Side-chain changes in a minibinder against a Paraeggerthella flavoprotein

Target, a flavoprotein from Paraeggerthella (possibly one domain of it): MSGRLVIYDAGDLGEEAFERGFSDQDTMFSATPEVRMCIGCFGCWVKTPGTCVLRDRCQQMPQLLRQSDAVVVVSPLVYGGYSCSVKAVFDRSIGYLLPYFRMVDGQMHHAMRYDHAYRQEVHFYGPSTHEERDLARRFVRANAVNFNVSEVDVHFHEGVEQAKEAAL

Starting binder, a minibinder of 80 residues: GEELLREALEIAREVHNIVAELDRKGKITVGNARFVFAFIKYFLKDARRYAEAGTPIPEYDLRNYHSILQHRLEFYRQLQ

Predicted structure:
């Protein structure tokens, strides 16, 4: 059903403490445990179109994205981008895209597998410089265009607790 | 079959050459070029795996490789 998908890396806070307080209508997806990194095999385009060949929690990420009206991402800010764990979730999600290109506002982007769009809200936490924040905004917006995201908001917080409170 | 595989291999070579040229001219990003090269490398590796095993690459997989490569060839030719 439609609802929010919350993809998060809670750092030292832990999953149980992070998830406490979110609505039972939210689908919670922790990026840290049992998530294998993408192995670069392109099986989600060639062998099982739309579905990752690796059999873990990320295998159905394209379907989770397709079912969601909004995606909320909570991640520490690492070198102007997502943590490695959150990045791995998005890398494993490329079956949501088609391998074919189209031009969008003069830029080359993937065509969409589904007639679907979700709103995206990103909460970064941890210390950051102005340059890192600018880079993160550009990275998130570029990624969002590839995933056919309808609206993108990016926020920065001092710590994971503040990011969680903003994401509730 | 063998004809489709030969065609896909020829298209892959041409796509590689065009993307390398576009990259040299700054007409695509380095990241986009590297992604295409990785796809071609994986296709060649997969095709070689089946050849070494003495079995044909599955028709379903081959049709998907060919379709993707043909689309990419047509797309990148327009950017030249």
């Amino acid at each position: 059903m439609s609802g929010r998908l919350v993809i998060y890396d809670a750092g030292d806070l832990g999953e149980e403490a992070f998830e406490r307080g979110f609505s039972d209508q939210d689908t919670m997806f922790s990026a840290t445990p049992e998530v294998r990194m993408c192995i670069g095999c392109f099986g989600c385009w060639v062998k099982t179109p739309g579905t990752c060949v690796l059999r873990d929690r990320c295998q159905q990420m394209p379907q989770l994205l397709r079912q969601s009206d909004a995606v909320v991402v909570v991640s520490p800010l690492v070198y102007g981008g997502y943590s490695c764990s959150v990045k791995a979730v998005f890398d494993r999600s490329i079956g949501y895209l088609l391998p074919y290109f189209r031009m969008v506002d003069g830029q080359m982007h993937h065509a969409m597998r589904y007639d679907h769009a979700y709103r995206q809200e990103v909460h970064f936490y941890g210390p950051s410089t102005h340059e890192e924040r600018d880079l993160a905004r550009r990275f998130v917006r570029a990624n969002a265009v590839n995933f056919n995201v309808s609206e993108v908001d990016v926020h920065f917080h001092e710590g994971v607790e503040q990011a969680k409170e903003a994401a509730l | 079959g063998e004809e489709l595989l030969r065609e896909a291999l020829e298209i892959a070579r041409e796509v590689h050459n065009i993307v390398a040229e576009l990259d040299r001219k700054g007409k695509i990003t380095v990241g986009n070029a590297r992604f295409v090269f990785a796809f071609i490398k994986y296709f060649l590796k997969d095709a070689r795996r089946y050849a070494e095993a003495g079995t044909p690459i599955p028709e379903y997989d081959l049709r998907n490789y060919h379709s993707i490569l043909q689309h990419r060839l047509e797309f990148y030719r327009q950017l030249q």

The site joined two regions of the target. One comprised Cys41, Phe42 and Pro49 in loops and Trp45, Val46 and Lys47 in a helix. The other ran from the loop residues Pro99 and Tyr100 into strands bearing Phe101, Met103, Met108 and His110. The binder met them with its second and third helices. All structures here were predicted, and each reported effect reflects a computed assessment of the interface rather than a measurement. Each mutant was made from, and compared with, the running best, initially the starting binder.

1. Tyr42Leu was predicted to weaken binding. Like the tyrosine, the leucine in the second helix lay against the target's Cys41 and Phe42, but the binder's Ala38 lost contact with that phenylalanine. The shorter, branched side chain may have altered how the helix sat on this loop. The starting binder remained the running best.

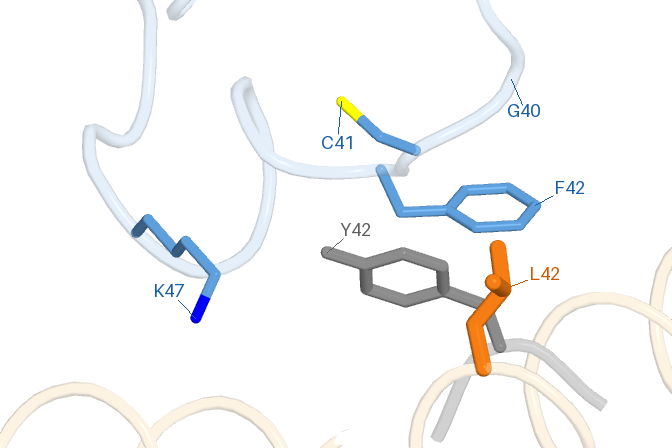
Tyr42Leu beside the target's Cys41, Phe42 and Lys47, with the old side chain in gray, the new one in orange and target residues in blue. Dashes in these pictures mark polar contacts in a single prediction; the text counts only contacts that most of the models share.

2. Asn64Met + His71Trp brought a large predicted loss and was discarded. In the third helix, Asn64 had hydrogen-bonded to the backbone of the target's Val46, while His71 had bonded to that of Phe101 and rested on Tyr100. The mutant could not be placed reliably on the target, so its contacts were unknown. Methionine is a poor hydrogen-bond partner and tryptophan much bulkier than histidine, so either could have disturbed these polar anchors.

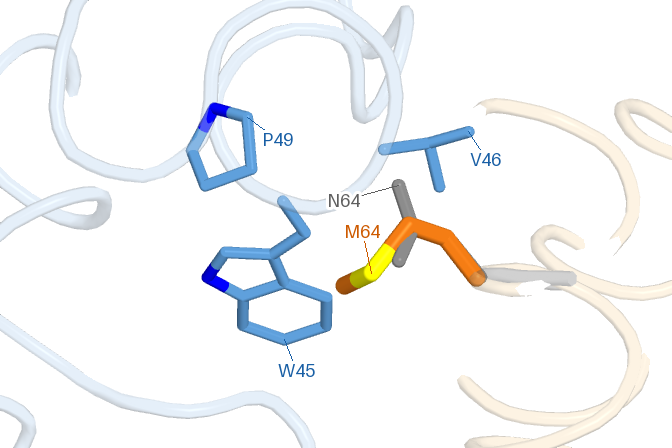
Asn64Met with the target's Trp45, Val46 and Pro49.

3. Asp61Asn + Ile68Leu + Arg72Lys was predicted to bind far worse and was not kept. Along the third helix, Asp61 had formed a salt bridge with the target's Lys47, Ile68 had lain against Pro99 and Tyr100, and Arg72 had covered Phe101 while bonding to the Pro99 backbone. Though conservative in appearance, the changes removed a negative charge, moved a branch point and replaced a flat guanidinium group. No dependable model of the complex emerged to show which mattered.

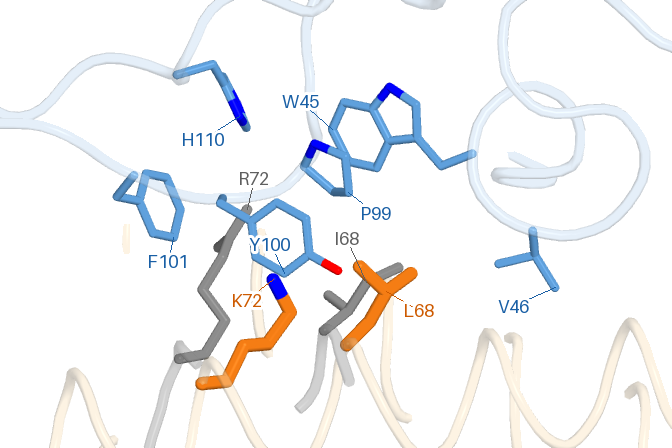
Ile68Leu and Arg72Lys with the target's Val46, Pro99, Tyr100 and Phe101.

4. Asp46Glu + Tyr60Phe was predicted to strengthen binding and became the running best. Glu46, in the second helix, preserved the salt bridge to the target's Lys47, and Phe60, in the third, still lay on the target's Pro49. The unchanged contacts did not explain the gain. Glutamate generally suits a helix better than aspartate, and stacking on proline needs no hydroxyl, but neither change was tested alone.

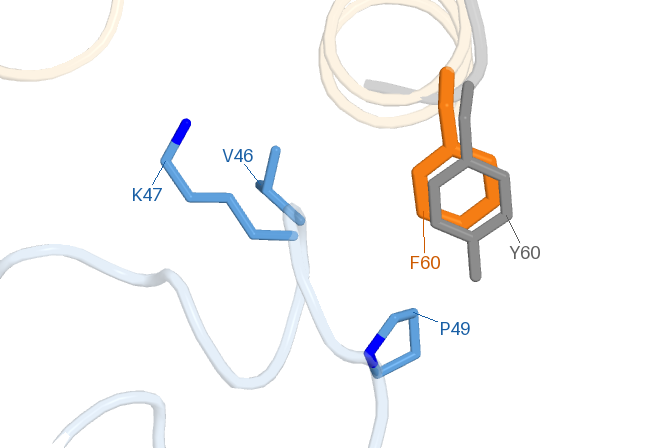
Tyr60Phe near the target's Val46, Lys47 and Pro49.

5. With Phe35Ile + Phe60Leu + Ile68Leu, the modelled interaction became much weaker, and the running best stood. Phe35, in the second helix, had touched the target's Phe42 and Trp45, Phe60 its Pro49, and Ile68 its Pro99 and Tyr100. The mutant's position on the target was too uncertain to interpret. Ile68Leu had now appeared in two such mutants, which cast suspicion on it without isolating it.

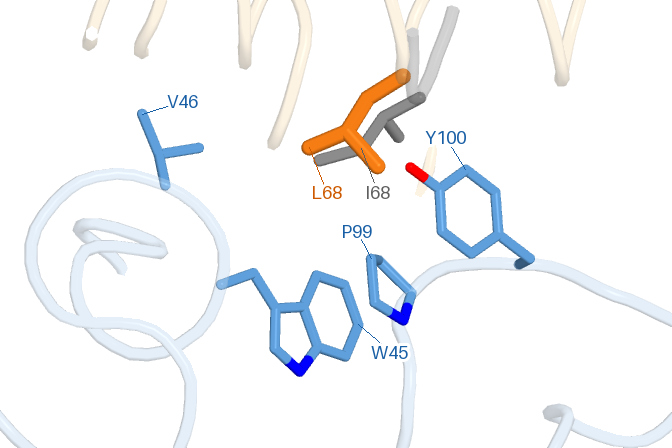
Ile68Leu among the target's Trp45, Val46, Pro99 and Tyr100.

6. Asn32Trp + Tyr65Val gave a predicted loss and was set aside. Asn32, in the second helix, had only grazed the target's Met108, whereas tryptophan spread over Phe101, Met108, His109 and His110 and bonded to the Met108 backbone. Val65, in the third helix, still touched the target's Val46, as the binder's Tyr42 now did too. The smaller residue at 65 may have offset the added packing, as may the approach of the binder's Arg49 to the similarly charged target Lys47.

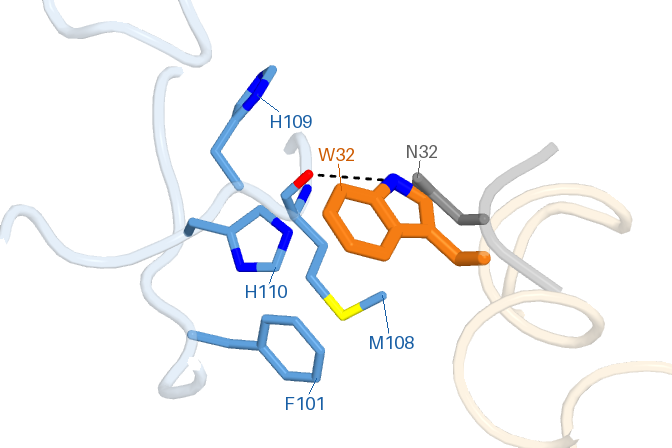
Asn32Trp with the target's Phe101, Met108, His109 and His110.

7. Phe60Leu + Asp61Gly + Ser67Glu was predicted to weaken binding greatly and was dropped. Leu60 left the target's Pro49, Gly61 gave up the salt bridge to Lys47 and most contact with Val46, and Glu67 lost the hydrogen bond that serine had made to Tyr100. The binder's Arg49 again neared the target's Lys47. The third helix thus appeared to loosen from both regions of the site, and glycine may also have destabilized it.

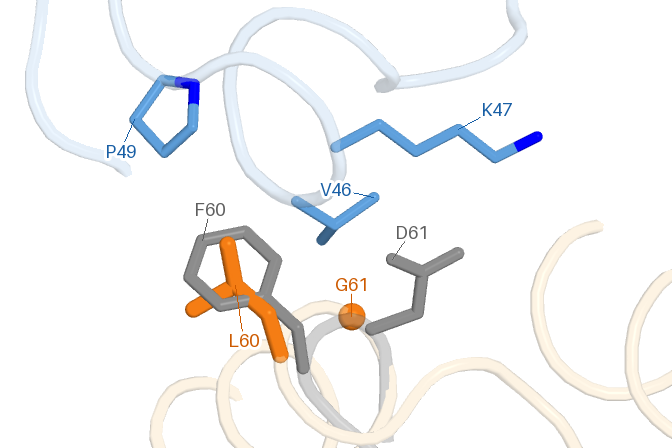
Phe60Leu and Asp61Gly near the target's Val46, Lys47 and Pro49.

8. Arg72Lys + Phe75Tyr was predicted to bind worse, leaving the running best in place. Lys72 retained the bond to the target's Pro99 backbone but no longer covered Phe101. Tyr75, further along the third helix, kept the target's Phe101 and Met108 but lost Met103. This nonpolar strand surface may have been less suited to a slender lysine, an added hydroxyl, or both.

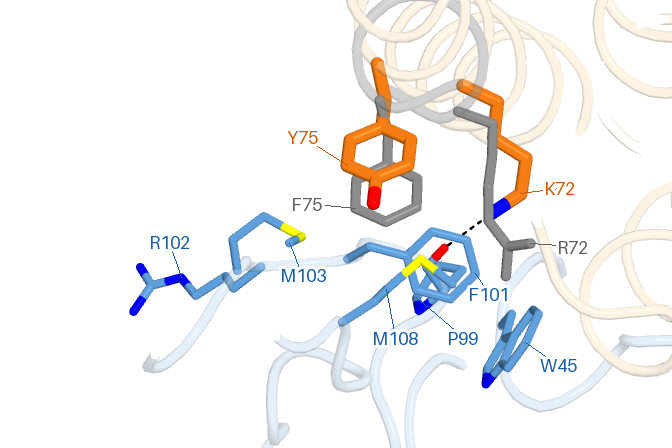
Arg72Lys and Phe75Tyr with the target's Pro99, Phe101, Met103 and Met108.

9. A large predicted loss followed Tyr42Leu + Phe60Gln + Phe75Leu, which was also discarded. Leu42 retained the target's Cys41 and Phe42, but Gln60 made no lasting contact and Leu75 no longer reached Met103. Tyr42Leu had already been unfavorable alone, and reduced packing on the target's Pro49 and Met103 plausibly added to the cost.

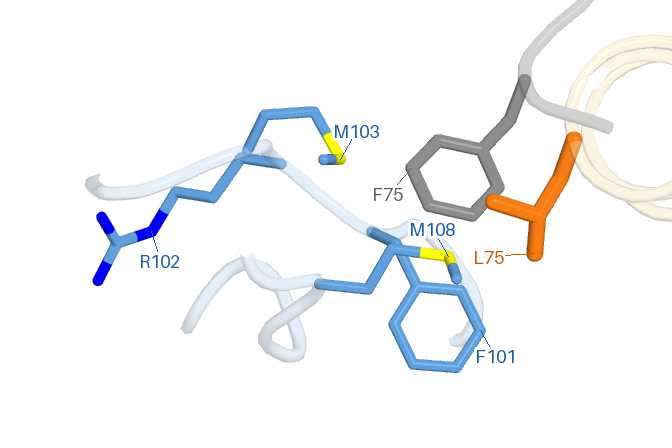
Phe75Leu beside the target's Phe101, Arg102, Met103 and Met108.

10. Tyr42Gln + Arg72Trp produced a predicted gain, and both changes were carried forward. Gln42 stayed against the target's Cys41 and Phe42, so a ring was not essential there. Like arginine, Trp72 bonded to the target's Pro99 backbone and covered Phe101, perhaps because indole also combines a flat face with a hydrogen-bond donor. Elsewhere, the binder's Asn32 settled against the target's Met108, while its Glu46 lost the salt bridge to Lys47. Neither change could be credited separately.

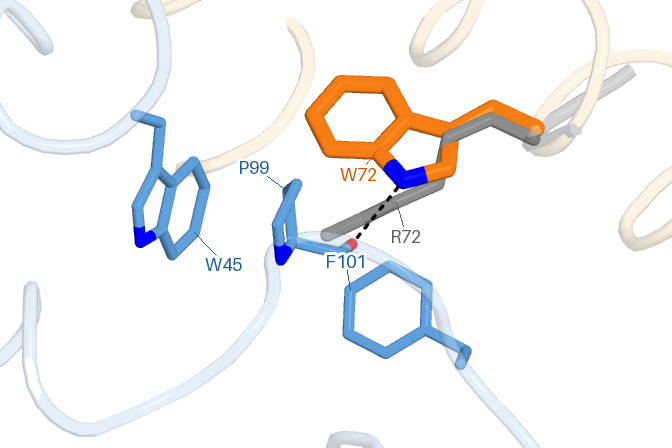
Arg72Trp with the target's Trp45, Pro99 and Phe101.

11. His71Phe weakened the modelled interaction and was not retained. Phenylalanine touched the target's Tyr100 and Phe101 but could not make histidine's hydrogen bond to the Phe101 backbone. The binder's Phe75 also lost contact with the target's Arg102, although Glu46 regained its salt bridge. The backbone bond seemed to be worth more than additional aromatic packing.

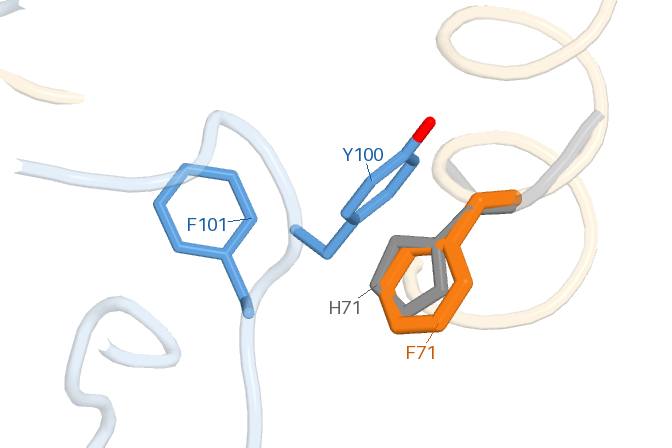
His71Phe beside the target's Tyr100 and Phe101.

12. Phe39Leu left predicted binding essentially unchanged, so the running best kept phenylalanine. In the second helix, leucine still met the target's Phe42 and Trp45, losing only Val46. A smaller hydrophobic side chain apparently sufficed here.

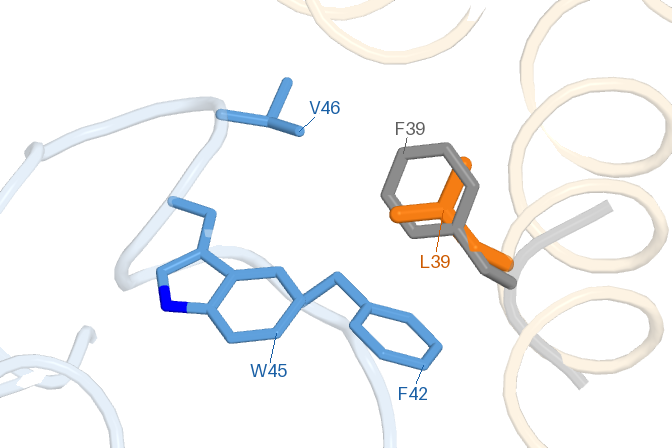
Phe39Leu with the target's Phe42, Trp45 and Val46.

13. Phe35Glu was predicted to bind better and became the running best. The phenylalanine's packing on the target's Phe42 and Trp45 gave way to a hydrogen bond from glutamate to His110, and the binder's Tyr76 gained contact with the target's Phe101. As the only change, it suggested that a polar partner for the histidine suited this position better than hydrophobic bulk.

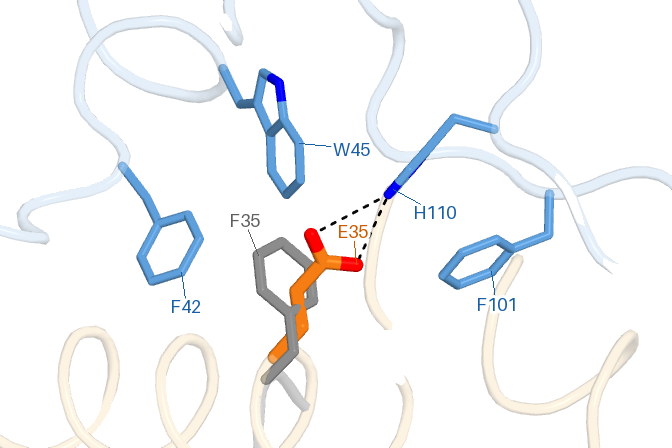
Phe35Glu among the target's Phe42, Trp45, Phe101 and His110.

14. The modelled interaction grew stronger with Asn64Gln + His71Gln + Tyr76Leu, and all three were kept. The longer Gln64 bonded to the backbone of the target's Trp45 instead of Val46, while still touching the valine. Gln71 preserved both the Phe101 backbone bond and the Tyr100 contact. Leu76, in the third helix, kept the target's Met108 but left Phe101. Meanwhile, the binder's Ile28 reached Met108, Asn32 bonded to that methionine's backbone, and Glu35 packed against His110. This closer fit to the strands may have underlain the shared gain.

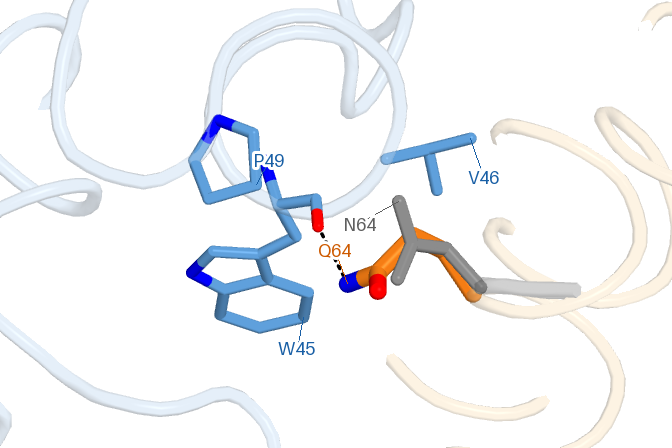
Asn64Gln near the target's Trp45, Val46 and Pro49.

15. Gln64Ile + Gln71Lys was predicted to weaken binding and was not adopted. Ile64 still touched the target's Val46 and Lys71 its Tyr100, but the bonds to the Trp45 and Phe101 backbones disappeared. Their loss probably outweighed any relief from the binder's Arg49 moving away from the target's Lys47.

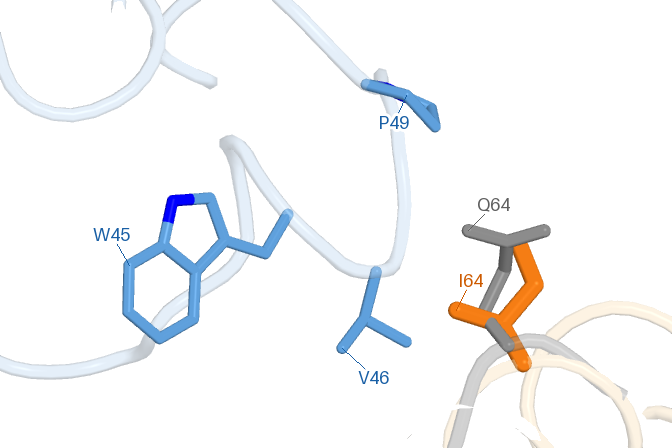
Gln64Ile with the target's Trp45, Val46 and Pro49.

The best design overall was mutant 14, carrying Phe35Glu + Tyr42Gln + Asp46Glu + Tyr60Phe + Asn64Gln + His71Gln + Arg72Trp + Tyr76Leu. It was predicted to bind far better than the starting binder, with a confidently modelled interface.

Final binder: GEELLREALEIAREVHNIVAELDRKGKITVGNAREVFAFIKQFLKEARRYAEAGTPIPEFDLRQYHSILQQWLEFLRQLQ

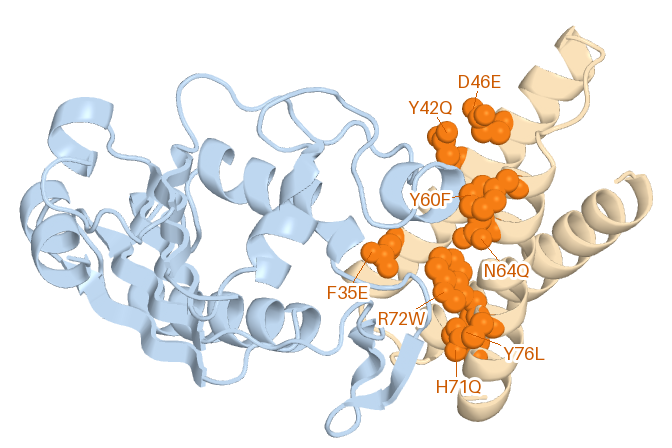
The final complex, with the target in pale blue, the binder in pale orange and side chains differing from the start as orange spheres.

The predictions favored a binder that combined nonpolar packing with hydrogen bonds to the target's backbone. Binder positions 64 and 71 did best with polar side chains bonding near Trp45 and at Phe101, respectively, finally glutamine at both. Position 72 suited a flat donor, arginine or tryptophan, spanning the target's Pro99 and Phe101, and position 35 suited glutamate facing His110. Aromatic rings were favored at 60, on the target's Pro49, and at 75, where phenylalanine reached Met103 as well as Phe101 and Met108. Position 39 accepted either hydrophobic residue tried, and 42 accepted tyrosine or glutamine. The binder's Asp61, Tyr65, Ser67 and Ile68 were best left alone, although, as at most positions, the evidence came from combined changes.

The predictions most directly disfavored leucine at 42 and phenylalanine at 71. Less certainly, they argued against losing the backbone bond at 64, the ring at 60 or the charge at 61, and against replacing Phe75 or placing lysine at 72. Added bulk did not guarantee a predicted gain, and preserving the backbone hydrogen bonds appeared to matter more.